Minibinder design against a PRELI/MSF1 domain-containing protein

The target is a PRELI/MSF1 domain-containing protein, and the sequence used may be one domain of it: MSDMYWKTEHKHNYCWDQVAKGFWKRYPNPNSQHVFSEDIIASNLEGSVLQTKRVIMKTNKLPSWGRHFFSARRVPVIEESFIDASKKEIITYTRNIGLRTFMGTTEKATYLCDKDGNTRVIKEVWIESDIYGFRRAIKKFGVERFKSNSVKATEGFDFVLRELFTGDKLH

The starting binder is a 64-residue minibinder: NRIEKLLRLLRELLRETRNRRGRRIIRELIRAVEELKRTGKMSARLRRMLDEFLADVAMAYMSV

Modelled complex:
């Protein structure tokens, strides 16, 4: 587990309330072309916590050495989100449904109000597989891949936040 | 068997990949893994290709 775990932190220069509103409009964005659809399949409000479960259909991007190419394979993932406005906290858990017999991934994202009134994002990932060569591959290249994906996701979300809140500068 | 599981993954991805270059790369990896199974050997270039491929496959399931 520890060899297959990574953590990274990011920041949105928007307050938590802005990020929480933008969360529902994360897609589409310039970095989400691989996401075909998202569908809410369950929703429950318990106290101040809104629980939502989504199925997100994604494509695999397969590497070419120095070039990207698209696969026709659709990869379903499930995202569970917990939004607590009273604590100003969003927690998401995302895990794969597709290719589950070969590998399991779980990503946790935590959105918190920081000291400056902006939003701190903590992303953690766990990856499990018994496929030959998998542990070596992930140890060798997983960190850079994770960091790159996290940056792209953060930039895509920032694009949405900019589109939503550019006019709010008057306040 | 862990090698056979890798071959099953590669063959499944080959069936689902329409891109000509992607299919060629996956077929090359399949041949390399079959050779690994037979001889215990894989070239450094093909091992790096396999490692990068597996890392990218795993990352495709991460959140966006």
């Amino acid at each position: 587990m520890s060899d297959m775990y990574w953590k990274t932190e990011h920041k949105h220069n928007y307050c938590w309330d802005q990020v929480a509103k933008g969360f529902w409009k994360r897609y589409p964005n310039p970095n989400s072309q691989h996401v075909f659809s998202e569908d809410i399949i369950a929703s429950n409000l318990e106290g101040s916590v809104l629980q939502t479960k989504r199925v997100i259909m994604k494509t695999n991007k397969l590497p070419s050495w120095g070039r990207h190419f698209f696969s026709a394979r659709r990869v379903p993932v499930i995202e569970e989100s917990f939004i607590d406005a009273s604590k100003k906290e969003i927690i998401t858990y995302t895990r794969n449904i597709g290719l589950r017999t070969f590998m399991g991934t779980t990503e946790k994202a935590t959105y918190l109000c920081d000291k400056d009134g902006n939003t701190r994002v903590i992303k953690e990932v766990w990856i499990e597989s018994d496929i030959y060569g998998f542990r070596r591959a992930i140890k060798k290249f997983g960190v850079e891949r994770f960091k790159s994906n996290s940056v792209k996701a953060t930039e895509g979300f920032d694009f949405v936040l900019r589109e939503l809140f550019t006019g709010d500068k008057l306040h | 068997n862990r090698i056979e599981k890798l071959l099953r993954l590669l063959r499944e991805l080959l069936r689902e990949t329409r891109n000509r270059r992607g299919r060629r790369i996956i077929r090359e990896l399949i041949r390399a893994v079959e050779e690994l199974k037979r001889t215990g050997k894989m070239s450094a270039r093909l091992r790096r290709m396999l490692d990068e491929f597996l890392a990218d496959v795993a990352m495709a399931y991460m959140s966006v």

The structures here are computed models, and every statement about binding rests on computed interface scores, not on experiments.

Trial 1 put phenylalanine in place of Leu9 and glycine in place of Leu13, both on the binder's first helix. The double mutant was predicted to bind the target far less avidly than the template, which stayed as it was. Leu9 had packed against the target's Leu99, Phe102 and Ile131. Phe9 kept the last two and reached Phe70, but lost Leu99. Leu13 had only grazed Arg73, and Gly13 touched nothing steadily. Lys5, one turn before Leu9, also lost its contacts with Thr101, Phe102 and Ile131. The larger ring may have fitted poorly among these residues, though the two edits cannot be separated.

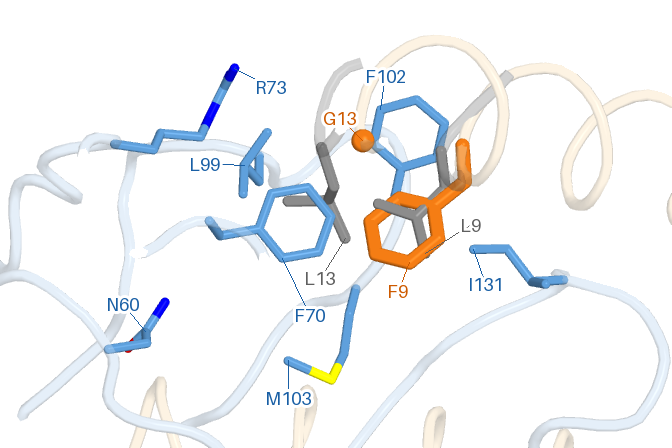
Phenylalanine in place of Leu9 and glycine in place of Leu13, with the old side chains in gray, the new ones in orange and target residues including Phe70, Leu99, Phe102 and Ile131 in blue. Throughout, dashed lines are the polar contacts of just the one model drawn; some don't hold up in repeat predictions, and the text doesn't count them.

Trial 2 put glutamine in place of Glu16, near the end of helix 1. This variant was predicted to bind more strongly, and it became the new template. Glu16 had packed on the target's Arg73 and formed a salt bridge with it. Gln16 had no charge to offer and instead made a hydrogen bond to Arg73 through its own backbone. Losing a salt bridge would ordinarily be expected to cost something, so the contacts do not explain the gain.

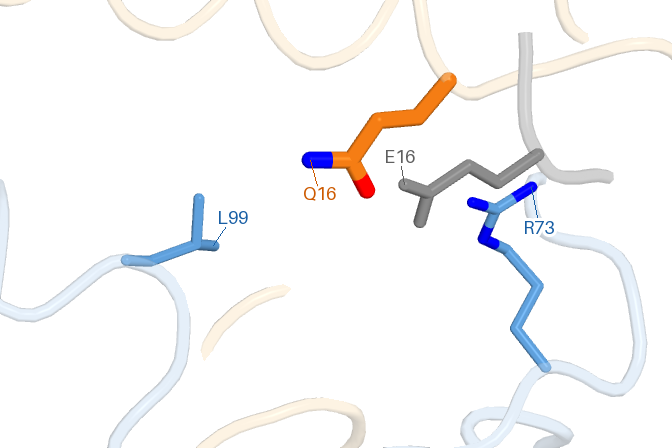
Glutamine in place of Glu16, with the target's Arg73 and Leu99.

Trial 3, on the template now carrying Gln16, put glutamine in place of Arg2 and arginine in place of Lys5, both on helix 1. Modeling suggested that, upon these edits, the binder lost affinity for the target, and the template was kept. Arg2 had packed on the target's Asp130 and Tyr132 and paired backbone to backbone with Tyr132. Gln2 kept the pairing and the Tyr132 contact but lost Asp130. Arg5 held on to Lys5's salt bridge with Asp130, and its side chain gained a hydrogen bond to the backbone of Thr101, but it no longer packed on Ile131. One possible reason is the lost contact between position 2 and Asp130, though the edits were not tested apart.

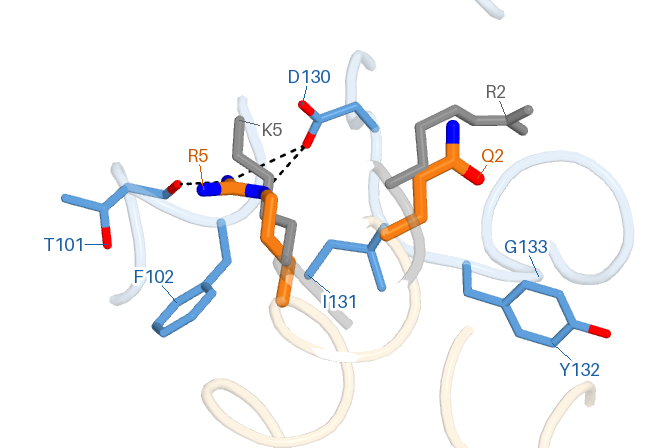
Glutamine in place of Arg2 and arginine in place of Lys5, with the target's Thr101, Phe102, Asp130, Ile131 and Tyr132.

Trial 4 put tryptophan in place of Leu6 on helix 1 and glutamine in place of Ala60 near the end of helix 3. Computationally, the binder carrying both edits compared very unfavorably with the template, which stayed in place. Trp6 touched the same target residues as Leu6, Ile131 and Tyr132. Gln60 kept the backbone hydrogen bond to Lys58 and the contact with Asn60, but exchanged Leu62 for Val75. Both new side chains are much bulkier than the old ones, so crowding is a plausible cause, but the contacts do not show which edit did the harm.

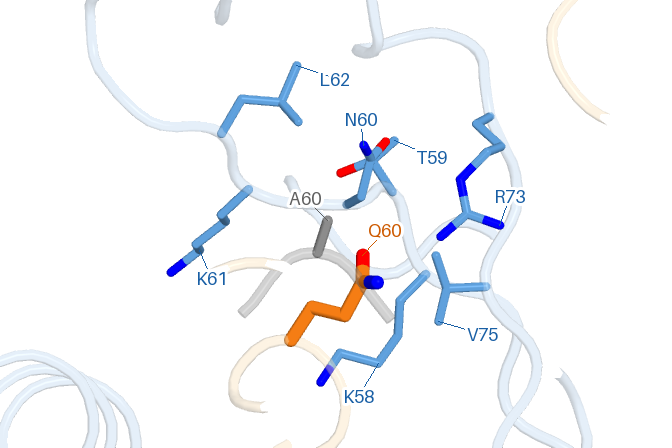
Glutamine in place of Ala60, with target residues including Lys58, Asn60, Leu62 and Val75.

Trial 5 put lysine in place of Arg2 on helix 1 and valine in place of Ile25 on helix 2. The predicted effect on affinity was detrimental, and neither edit was carried forward. Lys2 kept the backbone pairing with the target's Tyr132 and the packing against it, but lost the contact with Asp130, just as Gln2 had. Val25 still packed on Phe69, as Ile25 did, with a slightly smaller side chain. Lysine keeps the positive charge, so charge alone would not account for a loss at position 2; lost reach to Asp130 might, if that edit was responsible.

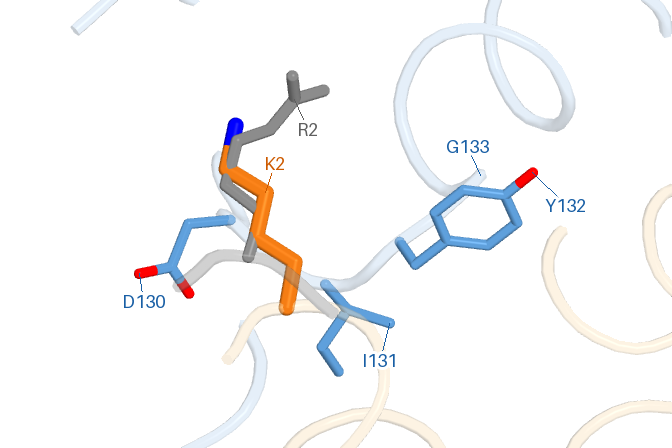
Lysine in place of Arg2, with the target's Asp130, Ile131, Tyr132 and Gly133.

Trial 6 put lysine in place of Glu12 on helix 1 and methionine in place of Leu36 on helix 2. This double mutant was predicted to bind the target about as the template does, and the template was left unchanged. Glu12 had packed on the target's Phe102; Lys12 did the same and added Leu99. Met36 kept Leu36's contact with Tyr132. The new side chains probably did much the same work as the old ones: the charge at position 12 reversed, but its recorded contacts were with hydrophobic residues.

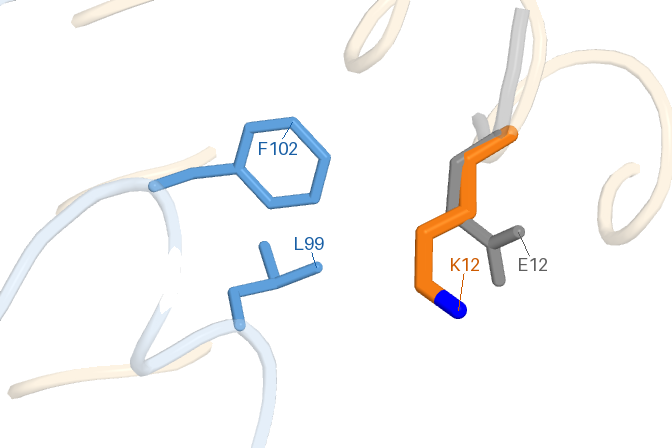
Lysine in place of Glu12, with the target's Leu99 and Phe102.

Trial 7 put asparagine in place of Leu54, in the middle of helix 3. The variant was predicted to bind much less strongly, so the template remained. Leu54 had packed on the target's Ala137. Asn54 lost that contact, packed on Phe134 instead, and its side chain made a hydrogen bond to the backbone of Tyr132. Nearby, Asp51 also lost Ala137. The likely reason is that a polar side chain replaced a greasy one at a hydrophobic contact, and one new hydrogen bond did not make up for it.

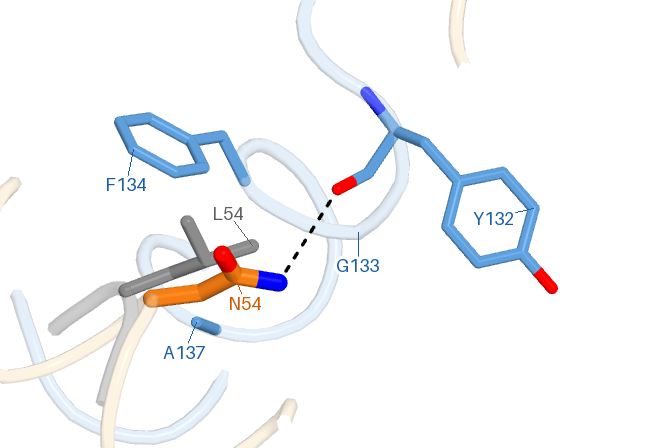
Asparagine in place of Leu54, with the target's Tyr132, Gly133, Phe134 and Ala137.

Trial 8 put valine in place of Leu9 on helix 1. Modeling suggested that, upon this edit, the binder lost much of its affinity for the target, and the edit was dropped. Leu9 had packed on Leu99, Phe102 and Ile131 of the target. Val9 reached only Phe102. Valine is still hydrophobic but shorter, so lost reach is the likely reason. This trial tested position 9 alone, which trial 1 had not.

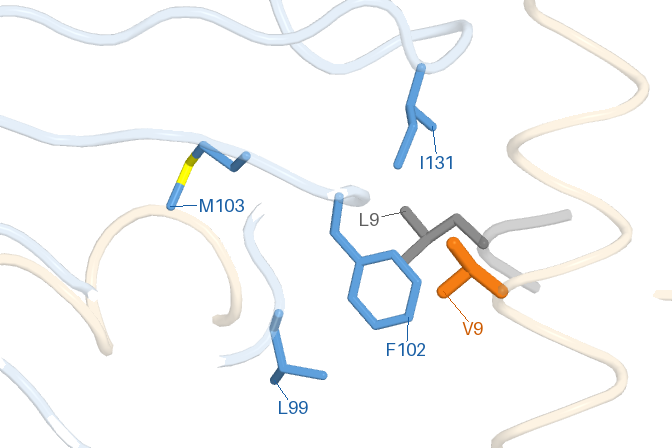
Valine in place of Leu9, with the target's Leu99, Phe102, Met103 and Ile131.

Trial 9 put aspartate in place of Ile3 on helix 1 and phenylalanine in place of Asp51 on helix 3. Computationally, the binder carrying both edits compared very unfavorably with the template, which was retained. Ile3 had packed on the target's Tyr132, and Asp3 touched nothing steadily. Asp51 had formed salt bridges with Arg136 and Lys140 while packing on Arg136, Ala137 and Phe141. Phe51 kept the packing and added Gly133, but could form no salt bridge. Arg2 also lost its backbone pairing with Tyr132. The pair of edits removed both a hydrophobic contact and a charge pairing, and the share of each is unknown.

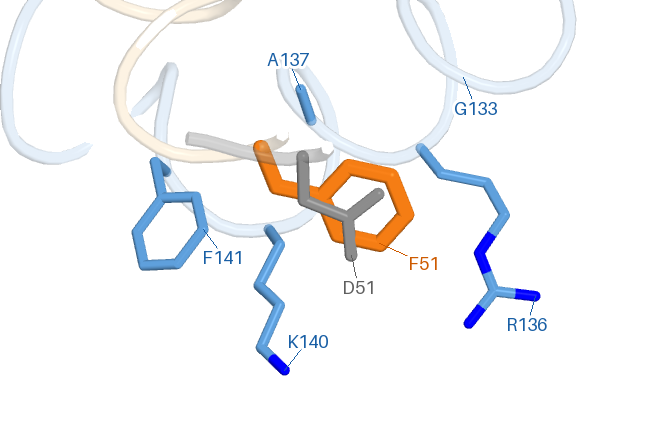
Phenylalanine in place of Asp51, with the target's Gly133, Arg136, Ala137, Lys140 and Phe141.

Trial 10 put glutamate in place of Ser63, in the short tail after helix 3. The predicted effect on affinity was detrimental, and the template did not change. Ser63 had made a backbone hydrogen bond to the target's Lys58, a hydrogen bond to Asn149 and a packing contact with Phe146. Glu63 kept the bond to Lys58, gained a backbone hydrogen bond to His34 and packed on Asn149, but left Phe146. A larger, charged side chain was probably less suited to a place beside that aromatic ring.

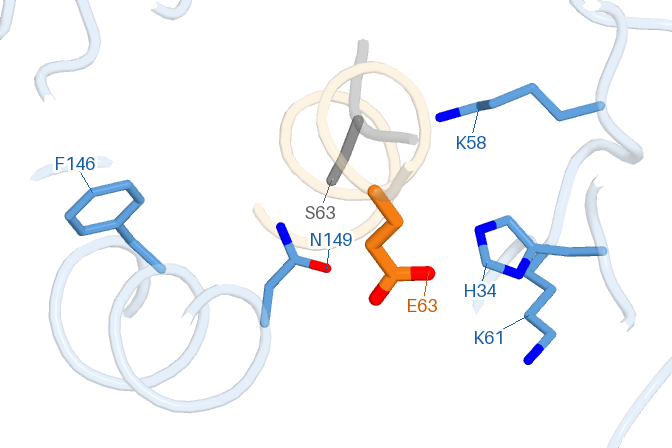
Glutamate in place of Ser63, with the target's His34, Lys58, Lys61, Phe146 and Asn149.

Trial 11 put valine in place of Leu6 on helix 1. The mutant was predicted to bind the target far less avidly than the template, so Leu6 stayed. Leu6 had packed on the target's Ile131 and Tyr132, while Val6 kept only Tyr132. The modelled binder also moved on the target, and Leu9 lost its contacts with Leu99 and Ile131. The shorter side chain probably filled the space beside Ile131 less well.

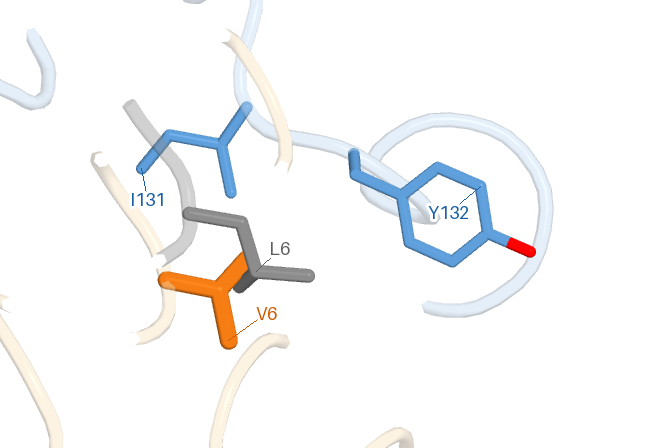
Valine in place of Leu6, with the target's Ile131 and Tyr132.

Trial 12 put leucine in place of Ile25 on helix 2 and arginine in place of Asp51 on helix 3. This variant was predicted to bind much less strongly, and the template was kept. In the template, Ile25 packed on the target's Phe69, and Asp51 paired with Arg136 and Lys140. The model did not place the edited binder reliably, so there were no new contacts to interpret. An arginine facing two positive residues would be expected to be repelled, but this trial did not isolate that edit.

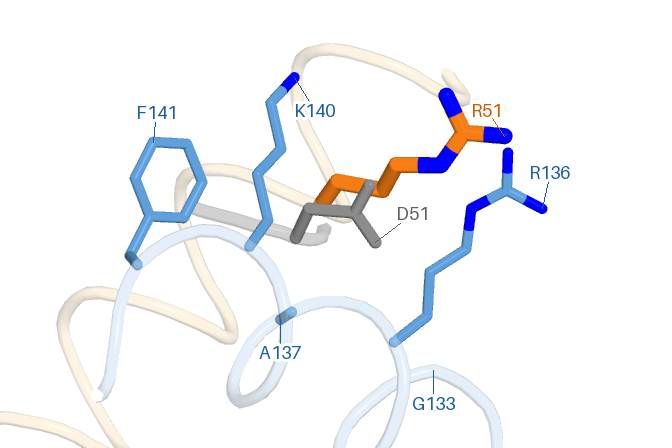
Arginine in place of Asp51, with the target's Gly133, Arg136, Ala137, Lys140 and Phe141.

Trial 13 put tyrosine in place of Arg2 on helix 1. Modeling suggested that, upon this edit, the binder lost affinity for the target, and Arg2 was retained. Tyr2 kept the backbone pairing with Tyr132 and the packing against it, but lost Asp130, the same contact that Gln2 and Lys2 had given up. Here the edit stood alone. The lost contact with Asp130 is the likeliest reason, since the rest of the local interface largely held.

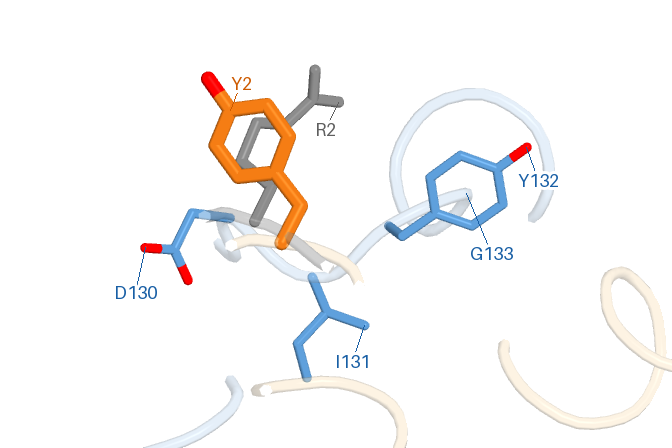
Tyrosine in place of Arg2, with the target's Asp130, Ile131, Tyr132 and Gly133.

Trial 14 put arginine in place of Asp51 on helix 3, this time by itself. Computationally, the binder carrying this edit compared very unfavorably with the template, which again stood. Asp51's salt bridges with the target's Arg136 and Lys140 disappeared, along with its packing on Arg136, Ala137 and Phe141. Arg51 made no steady contact, and the binder shifted on the target. Repulsion between like charges is the probable reason.

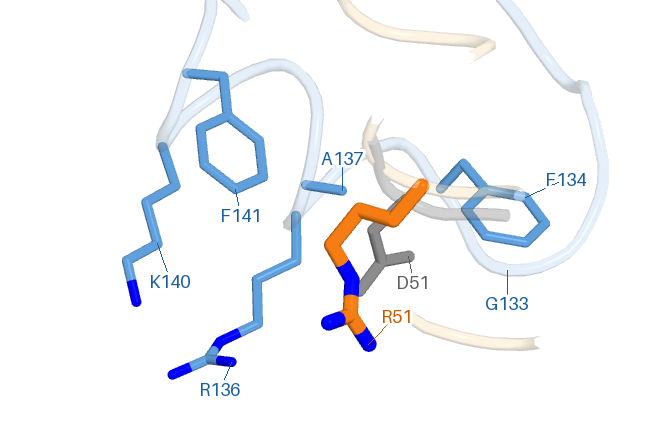
Arginine in place of Asp51 as a single edit, with target residues including Phe134, Arg136, Ala137, Lys140 and Phe141.

Trial 15 put tyrosine in place of Asp56 on helix 3. The predicted effect on affinity was strongly detrimental, and the edit was not carried forward. Asp56 had packed on the target's Leu62 and formed a salt bridge with Arg145. Tyr56 packed on more residues, namely Asn60, Leu62, Pro63 and Phe70, but lost the salt bridge. The extra packing probably did not repay the lost charge pairing.

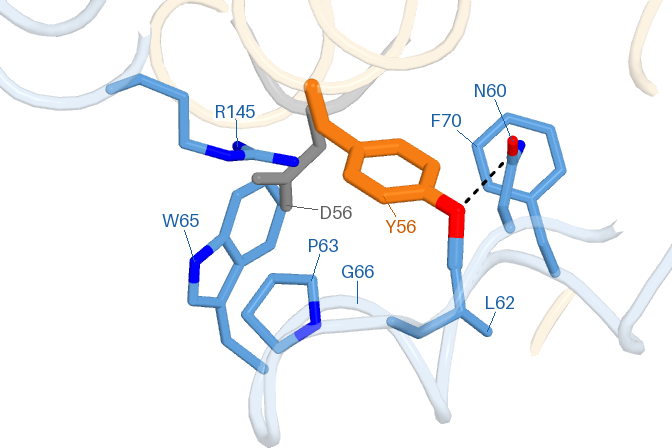
Tyrosine in place of Asp56, with target residues including Asn60, Leu62, Pro63, Phe70 and Arg145.

Trial 16 put methionine in place of Leu13 on helix 1 and glycine in place of Met62 at the end of helix 3. The double mutant was predicted to bind the target more avidly than the template, and both edits were carried forward. Met13 kept Leu13's contact with Phe70 and added Leu99. Met62 had packed on Asn96, Leu99, Met103, Gly104 and Thr105, whereas Gly62 made only marginal contacts there. The longer side chain at position 13 may have helped, but the lost packing at position 62 does not explain a gain, and the edits were not tested apart.

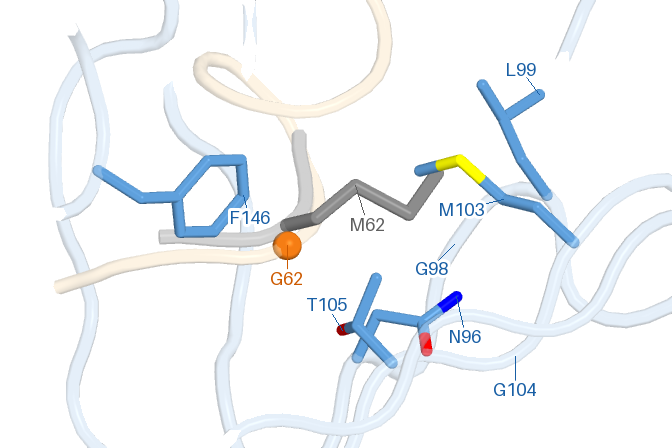
Glycine in place of Met62, with target residues including Asn96, Leu99, Met103, Thr105 and Phe146.

Trial 17, on the template now carrying Met13, Gln16 and Gly62, put glutamate in place of Arg2 on helix 1 and aspartate in place of Glu52 on helix 3. The variant was predicted to bind much less strongly, and the template was kept. Arg2 had paired backbone to backbone with the target's Tyr132 and packed on it; Glu52 had packed on Phe141. No dependable model of the edited complex emerged, so its contacts cannot explain the loss. A negative charge near Asp130 would be expected to be unfavorable, but Asp52 may also have contributed.

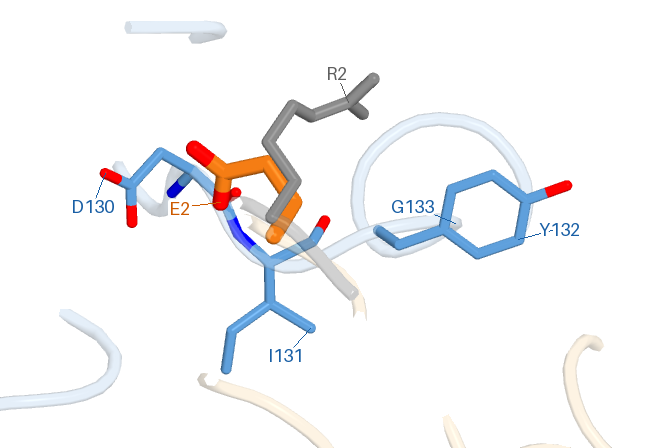
Glutamate in place of Arg2, laid onto the earlier design's pose, with the target's Asp130, Ile131, Tyr132 and Gly133.

Trial 18 put lysine in place of Glu12 on helix 1 and threonine in place of Ser63 in the tail. Modeling suggested that, upon these edits, the binder lost much of its affinity for the target, and neither was kept. Glu12 had packed on the target's Phe102, and Ser63 had packed on Phe146 with a backbone hydrogen bond to Lys58. The edited complex could not be modelled with confidence, so the cause is open. Lys12 had been tolerated alongside Met36 in trial 6, which makes Thr63 a suspect, but on a different template and without proof.

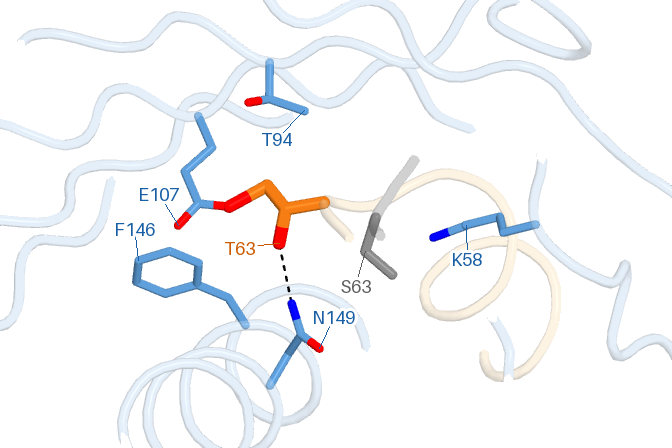
Threonine in place of Ser63, with the target's Lys58, Thr94, Glu107, Phe146 and Asn149.

The best design was therefore the one from trial 16, with Met13, Gln16 and Gly62, and it was predicted to bind far more strongly than the starting binder: NRIEKLLRLLREMLRQTRNRRGRRIIRELIRAVEELKRTGKMSARLRRMLDEFLADVAMAYGSV

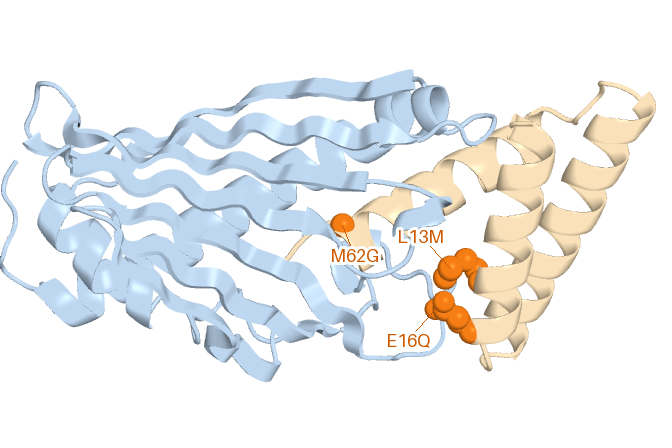
The whole final complex, with the target in pale blue, the binder in pale orange and the side chains that differ from the start as orange spheres.

The predictions favor a binder that meets this target with two kinds of surface. On helix 1, positions 6 and 9 want leucine, facing Leu99, Phe102, Ile131 and Tyr132. Valine alone was predicted to be much worse at either place, and the larger aromatics also fared badly, though only in company with other edits. Position 54 on helix 3 likewise wants a hydrophobic side chain, not asparagine.

Helix 3 also needs acids facing the target's basic residues: Asp51 for Arg136 and Lys140, and Asp56 for Arg145. Reversing the charge at 51, or trading the acid at 56 for an aromatic ring, was predicted to be costly. An acid is not favored everywhere, since glutamine was predicted to do better than glutamate beside Arg73. At position 2, the predictions ranked arginine above every replacement tried, though only tyrosine was tested alone. In the tail, small Ser63 is preferred to glutamate, and the case against threonine is less certain. Methionine at 13 and glycine at 62 are favored as a pair, with their separate effects unknown.